Designing a helical minibinder against a DarT domain-containing protein

A phenylalanine on one of the target's helices stands out at this site, with side chains from both helices of the starting binder gathered around its ring. The target is a DarT domain-containing protein from Gammaproteobacteria, and the binder is a 64-residue minibinder. All structures and binding effects described here are predicted by computation, and none has been measured in a laboratory.

Target sequence: MPIQHTISNLGIQEVLHFTTNSGLVGIFSLNKLVSREQLAKEQALEYITRYNSKFRSDPQWTSYINLSLSRINSSFFGYSKSWHQGEYDFWVILAFRPEILTHGNVLFTTTNNIYRNECIRGDGEASLLKLFDNQVKGKRGAIKSRQESFPKNWTTCEEAEVLYPEDIELKYLIKLYVPNDDTLALASAALSFDERFDSIIIEVNEDKFKGL

Starting binder: MSKEIKGLLEYLEILIKQYDHVMEFVEEKAEEGDEEEERVGEARAAFLAEIIEKAIKRIEEELQ

Backbone model:
């Protein structure tokens, strides 16, 4: 069965990535979202790698982009905000079309990829389905279970990841989420430098930043 | 003042604060003799200066 049927049956409508205003500028300067490895090669933009990923313990995965299905990893978002305190950052969430999950060499992890003893990682439909198993192992072996209240498109562990190789073209971008009207004004200003981005939808949605 | 100009001015304020913060970092690393971190800070400052210039030009365009 093609993975497209599974994506549709699970009700997955967006694939998410959160970043800072500096990350956003980098994405639009390159006209694509790139891996930490690729970003580090751009001398003017290498500081983004230093600030967005300096606390991650996954050096062998820097050629992959970390994404979330349907909701962000709110625990990791909380740590990311604390790491950036005093940096005058604002945060955005990029929402990509779920068709990117059908692309070559995309990997799915049942929990955070750094939990090496708990994480089940693989490609294809069978691996995607494991993210929605009734129970998966999470941090330090904790059992994560689906509750009856879970939307169908929520992964069983909130820390589940998609590892996307190389880069993602902006043609797959559906919209940006921002948490409030003040951030909407800022994100709109940041995108206004280039007519190519005039059609990008920016939606205020505080709940997205809470992992809902 | 238009919402567009207000948004650009608020963004410019953030960029200027970030620039000042980075220049304090550069000065601190220069005093410590940390040439690698000094160069990283200088590259970050140069990139921020480029964005600040674009924001100012965009504001000028809106005022015309």
């Amino acid at each position: 069965m093609p993975i497209q049927h599974t994506i549709s049956n699970l009700g997955i409508q967006e694939v998410l990535h959160f970043t800072t205003n500096s990350g956003l500028v980098g994405i639009f300067s390159l006209n694509k979202l790139v891996s930490r490895e690729q970003l580090a090669k751009e001398q003017a933009l290498e500081y983004i790698t230093r600030y967005n990923s300096k606390f991650r313990s996954d050096p062998q995965w820097t050629s992959y982009i970390n994404l979330s299905l349907s909701r962000i990893n709110s625990s990791f978002f909380g740590y990311s905000k604390s790491w950036h305190q005093g940096e005058y950052d604002f945060w955005v969430i990029l929402a990509f079309r779920p068709e990117i999950l059908t692309h070559g060499n995309v990997l799915f992890t049942t929990t955070n990829n750094i939990y090496r003893n708990e994480c089940i990682r693989g490609d294809g439909e069978a691996s995607l389905l494991k993210l929605f198993d009734n129970q998966v192992k999470g941090k330090r072996g904790a059992i994560k279970s689906r509750q009856e209240s879970f939307p169908k498109n929520w992964t069983t562990c909130e820390e589940a990841e998609v590892l996307y190789p190389e880069d993602i073209e902006l043609k797959y971008l559906i919209k940006l989420y921002v948490p409030n009207d003040d951030t909407l004004a800022l994100a709109s200003a940041a995108l206004s430098f280039d007519e190519r981005f005039d059609s990008i939808i920016i939606e205020v949605n505080e709940d997205k930043f809470k992992g809902l | 003042m238009s919402k567009e100009i207000k948004g650009l001015l608020e963004y410019l304020e953030i960029l200027i604060k970030q620039y000042d913060h980075v220049m304090e970092f550069v000065e601190e690393k220069a005093e410590e003799g940390d040439e690698e971190e000094e160069r990283v800070g200088e590259a970050r400052a140069a990139f921020l200066a480029e964005i600040i210039e674009k924001a100012i030009k965009r504001i000028e365009e809106e005022l015309q």

That phenylalanine is target F193, initially surrounded by binder Y11, I51, K54, A55 and R58. The binder's first helix also lies against target Y88, F90, L186, A189 and A190, while its second reaches across target V25, L45 and Y47 to R50. Each design is made from, and compared with, the best one so far, called the reference.

G7→A, in the binder's first helix, is predicted to be harmful. The glycine only grazes target A185, L186 and A189. Alanine adds a methyl group and usually suits a helix, but this design yields no reliable model of the complex, so contacts cannot explain the result. The starting binder remains the reference.

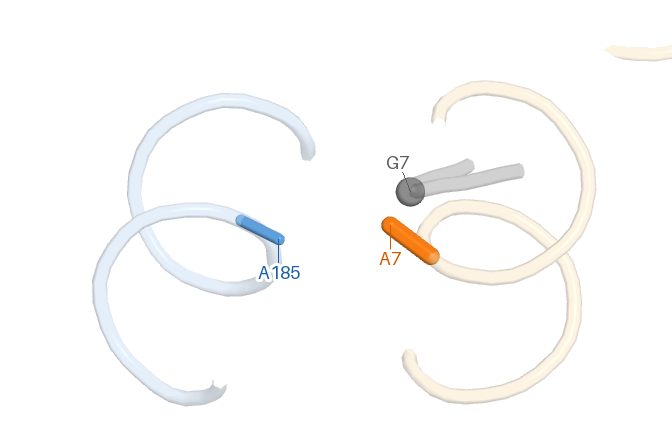
G7→A beside target A185, with the old side chain in gray, the new one in orange and target residues in blue. Dashes in these pictures mark polar contacts in a single prediction; only those that persist from model to model count as bonds in the text.

In the second helix, A55→W + R58→Y is predicted to be very harmful. Both original residues rest against target F193, and binder R58 also hydrogen-bonds to the backbone of target S192. The mutant cannot be placed on the target with confidence. Two large rings may crowd this corner, or the arginine's hydrogen bond may be missed. Neither mutation is kept.

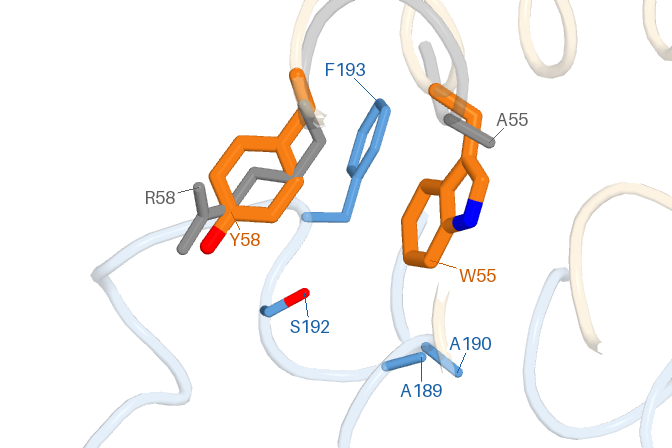
A55→W + R58→Y with target A189, A190, S192 and F193.

The design with H21→E is predicted to be harmful and is set aside. In the reference, this first-helix histidine lies against target Y88. No dependable position emerges for the glutamate, although a negative charge near target E87 is one plausible source of trouble.

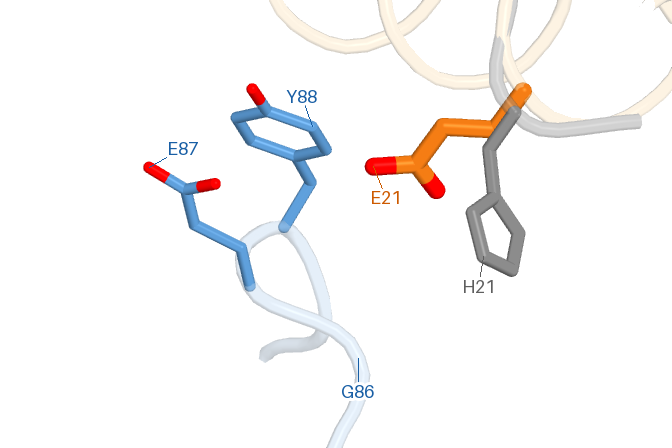
H21→E near target G86, E87 and Y88.

A harmful effect is predicted for L8→V. The leucine, on the first helix, touches target A189, while the valine design has no trustworthy bound arrangement. Valine is shorter and less comfortable in a helix, so it may cost either reach or stability. The binder keeps L8.

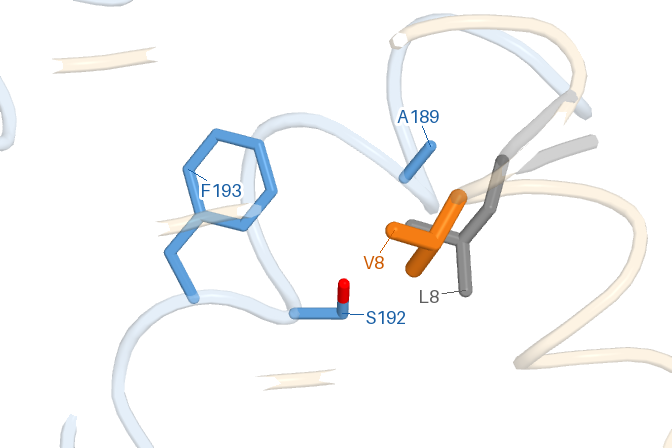
L8→V with target A189, S192 and F193.

G7→A + A43→N is predicted to be very helpful. Binder A7 now rests on target A185. On the second helix, where alanine hardly reaches target Q43, binder N43 lies against that glutamine and hydrogen-bonds to it, as two amides readily can. Other contacts shift too: binder I14 gains target F90, and binder F47 trades target Y47 for A44. Since G7→A alone is unfavorable, the gain probably comes from the asparagine or from the two acting together. This design becomes the reference.

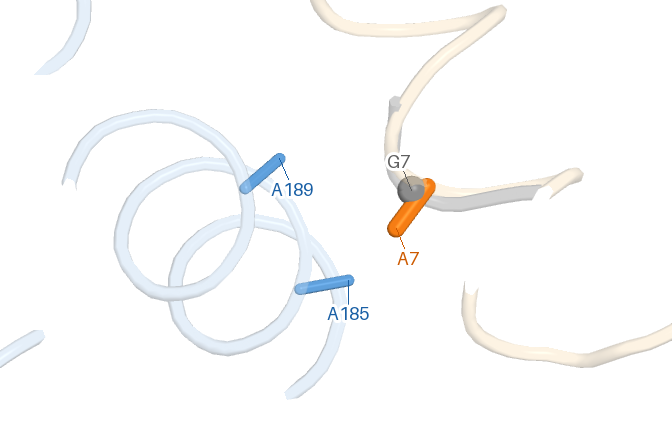
The G7→A mutation of this pair, beside target A185 and A189.

R44→Y, in the second helix, is predicted to be helpful. The arginine touches target Y47 and forms a salt bridge with target E87. Tyrosine gives up the bridge and settles against target L45, Y47 and I48, a largely nonpolar patch that seems better suited to a ring than to a charge. On the first helix, binder V22 and F25 gain contact with target Y47, and binder Q18 hydrogen-bonds to target S22 in place of the target E87 backbone. The tyrosine is carried forward.

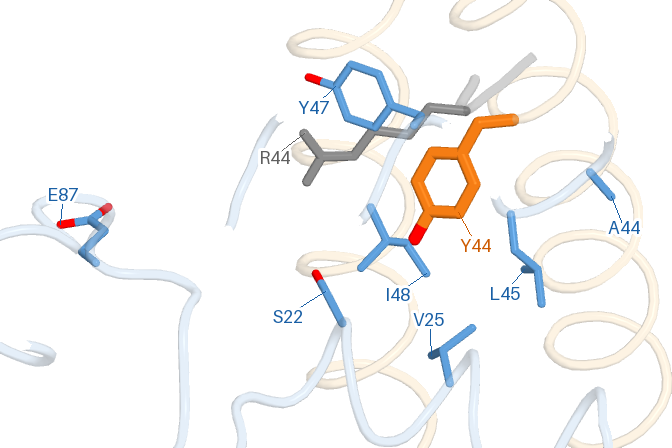
R44→Y among target S22, V25, A44, L45, Y47, I48 and E87.

The pair A7→G + A55→L is predicted to be harmless, with no real gain. Restoring glycine loosens the contact with target A185. Leucine touches target F193 as the alanine does, but binder L8 and R58 lose that ring, so the larger side chain may simply take over from its neighbors. The reference is unchanged.

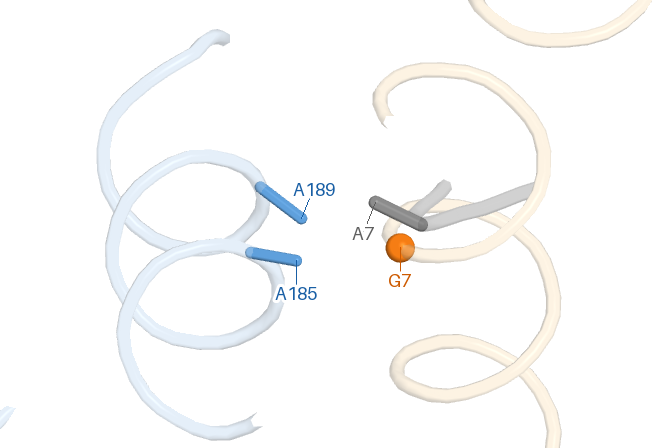
A7→G beside target A185 and A189.

For E10→R + E31→N, both in the first helix, the predicted effect is neutral. Binder E10 only brushes target L186, whereas arginine forms a salt bridge with target D182. Binder position 31 makes no lasting contact with the target before or after. The new charge pair looks sensible, yet the design as a whole gains nothing and is not adopted.

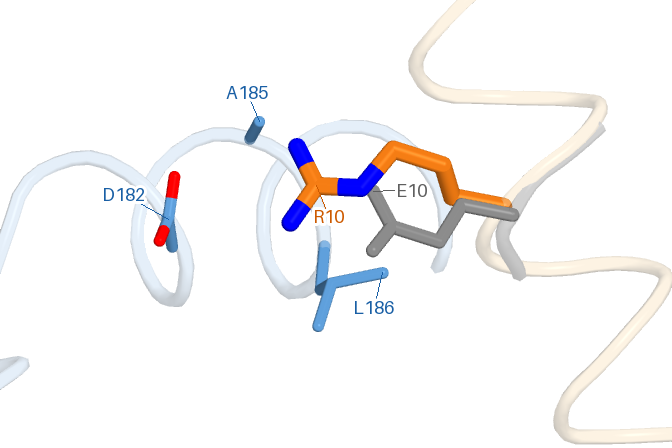
E10→R with target D182, A185 and L186.

V40→I is predicted to be harmless. Valine and isoleucine at this second-helix position both lie against target E46 and Y47. They are similar branched, nonpolar residues, and the extra carbon finds no new partner here, so the reference retains valine.

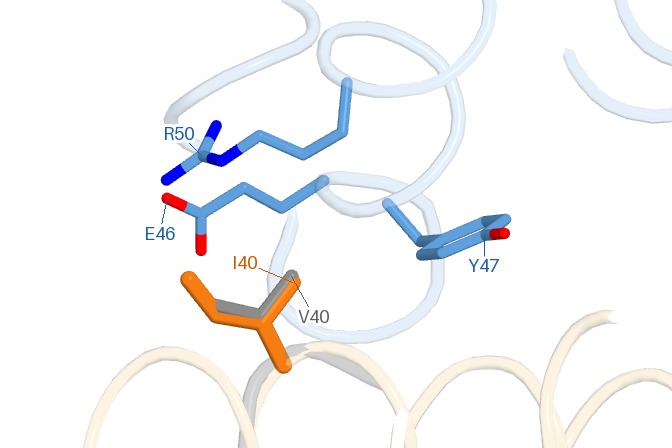
V40→I with target E46, Y47 and R50.

Combining E13→D + V40→I is predicted to make no appreciable difference. On the first helix, the shorter aspartate loses the contact that binder E13 makes with target Y88. The isoleucine this time reaches target R50 as well as E46 and Y47. A small loss and a small gain may cancel, or neither may matter much. Both mutations are left behind.

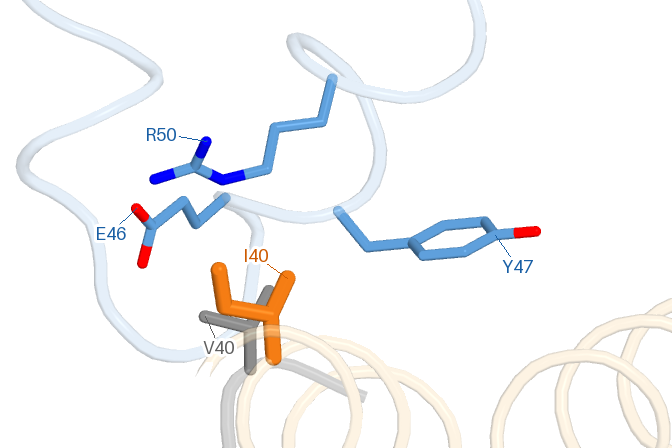
The V40→I mutation of this pair, against target E46, Y47 and R50.

Y11→F + A55→F is predicted to be harmless. Without its hydroxyl, binder residue 11 keeps target F90 and A190 and gains target V25, but leaves target A189 and F193. The new ring at binder position 55 covers target A189, A190 and F193, while binder L8 and R58 lose touch with F193. The nonpolar contacts appear to be redistributed without being improved, and the reference stands.

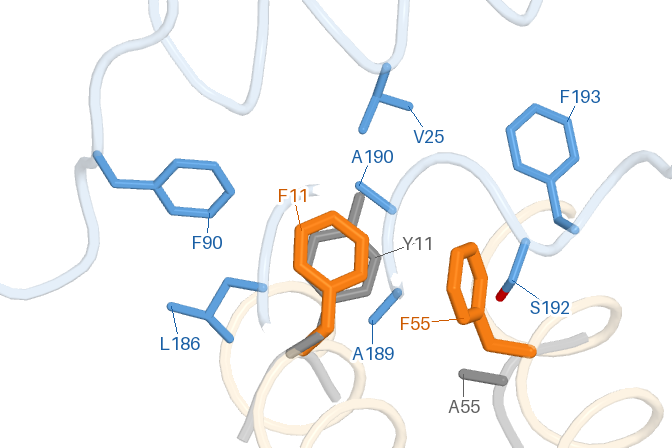
Y11→F + A55→F among target V25, F90, A189, A190 and F193.

A helpful effect is predicted for E10→R + A55→I. Unlike the glutamate, binder R10 forms a salt bridge with target D182 and lies along target L186. Isoleucine keeps the alanine's contact with target F193. Around them, binder I51 gains target V25 and F193 and binder K17 hydrogen-bonds to target Y88, while binder L8, Y11 and R58 come away from F193. The same salt bridge brings no gain alongside E31→N, which suggests that the isoleucine or the pairing matters, but neither mutation is tested alone. Both enter the reference.

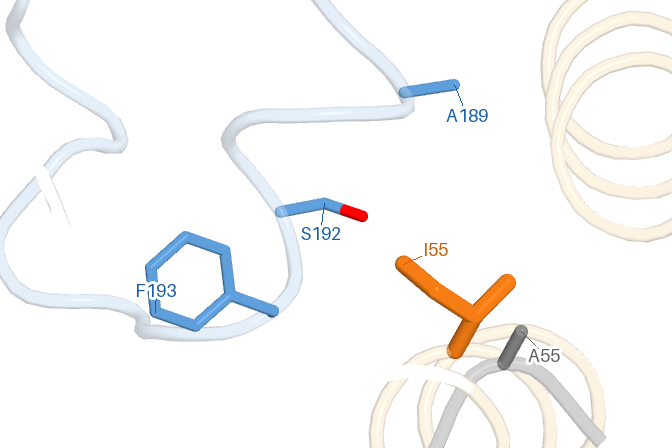
A55→I with target A189, S192 and F193.

E37→Q + V40→E, on the second helix, is predicted to be very harmful. Glutamine still touches target R50 but cannot keep the salt bridge made by binder E37. The new glutamate forms its own bridge to R50, yet it loses the valine's contact with target Y47 and sits close to the negative charge of target E46. Farther along, binder I51 and I55 lose target F193. Repulsion and poorer packing may together shift the helix, though the two mutations' effects cannot be separated. The design is dropped.

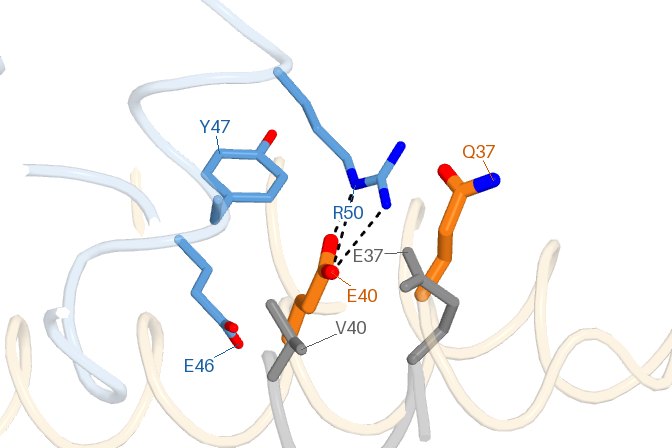
E37→Q + V40→E with target E46, Y47 and R50.

The single mutation K54→G is predicted to be harmful. The lysine rests against target F193, and glycine has no side chain to take its place. Binder I55 also loses F193, and binder R58 loses the salt bridge it makes with target D198 in the reference. Lysine's long carbon chain probably helps cover the ring, and glycine may loosen the second helix as well. The lysine stays.

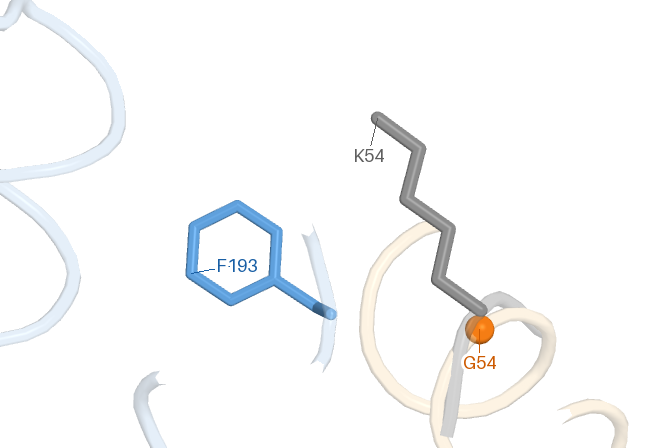
K54→G beside target F193.

With V40→N + R58→Q, the change is predicted to be very harmful. The polar asparagine keeps only target E46, giving up the valine's contacts with target Y47 and R50. Glutamine preserves the arginine's hydrogen bond to the target S192 backbone but has no charge to pair with target D198. Binder I51 also leaves target V25, and binder I55 leaves target F193. Either mutation could be responsible, and neither is retained.

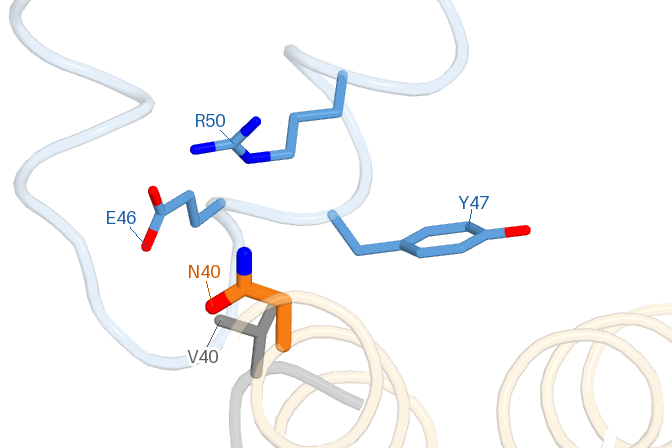
V40→N with target E46, Y47 and R50.

F47→D is predicted to be very harmful. In the middle of the second helix, the phenylalanine spans target V25, S29, A44 and L45, of which aspartate reaches only A44. Binder Y44 loses target L45, and the bridge from binder R58 to target D198 disappears. The likely cause is that a small charged group cannot fill a mostly nonpolar patch and is costly to withdraw from water. The reference keeps its phenylalanine.

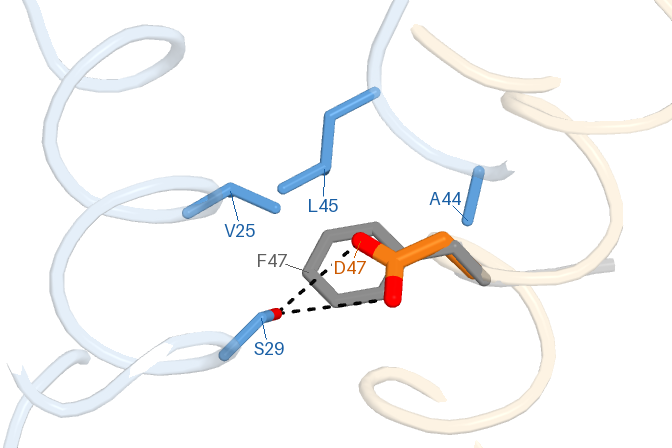
F47→D among target V25, S29, A44 and L45.

The best design overall carries G7→A + E10→R + A43→N + R44→Y + A55→I. It is predicted to be a large improvement on the starting binder, and its interface is modelled with confidence.

Final binder: MSKEIKALLRYLEILIKQYDHVMEFVEEKAEEGDEEEERVGENYAAFLAEIIEKIIKRIEEELQ

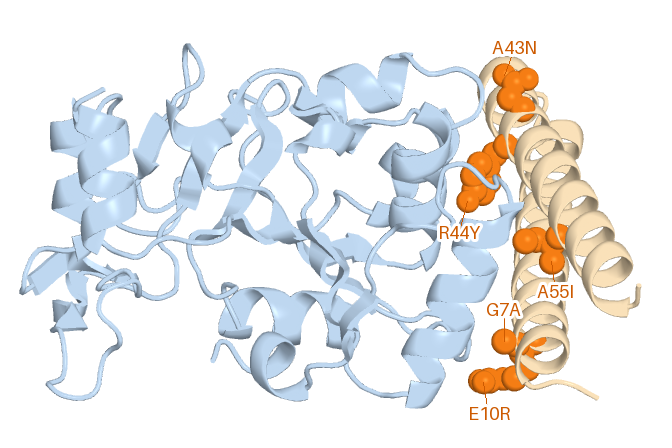
The final complex, with the target in pale blue, the binder in pale orange and the side chains that differ from the start as orange spheres.

The predictions favor a binder whose second helix presents a broad nonpolar face. Aromatic rings at binder positions 44 and 47 cover the patch around target L45, and valine or isoleucine at position 40 sits against target Y47. Binder I51, K54 and I55 enclose target F193. On the first helix, binder L8, Y11 and I14 supply nonpolar bulk across target Y88, F90, L186, A189 and A190.

Around that core, the favored design matches charges: binder R10 with target D182, binder E37 with target R50, and binder R58 with target D198. Binder K17 and Q18 add hydrogen bonds to target Y88 and S22. Asparagine at binder position 43, together with alanine at 7, gives the largest predicted gain, although its hydrogen bond to target Q43 is not among the final contacts.

The predictions argue against trimming binder L8 or K54 and against an acid at position 21 or 47. They also disfavor designs that put a polar residue at position 40 while removing the charge at 37 or 58, and large rings at 55 and 58 together. An added salt bridge or a bulkier side chain does not always bring a predicted gain, so each is best judged together with what its neighbors gain and lose.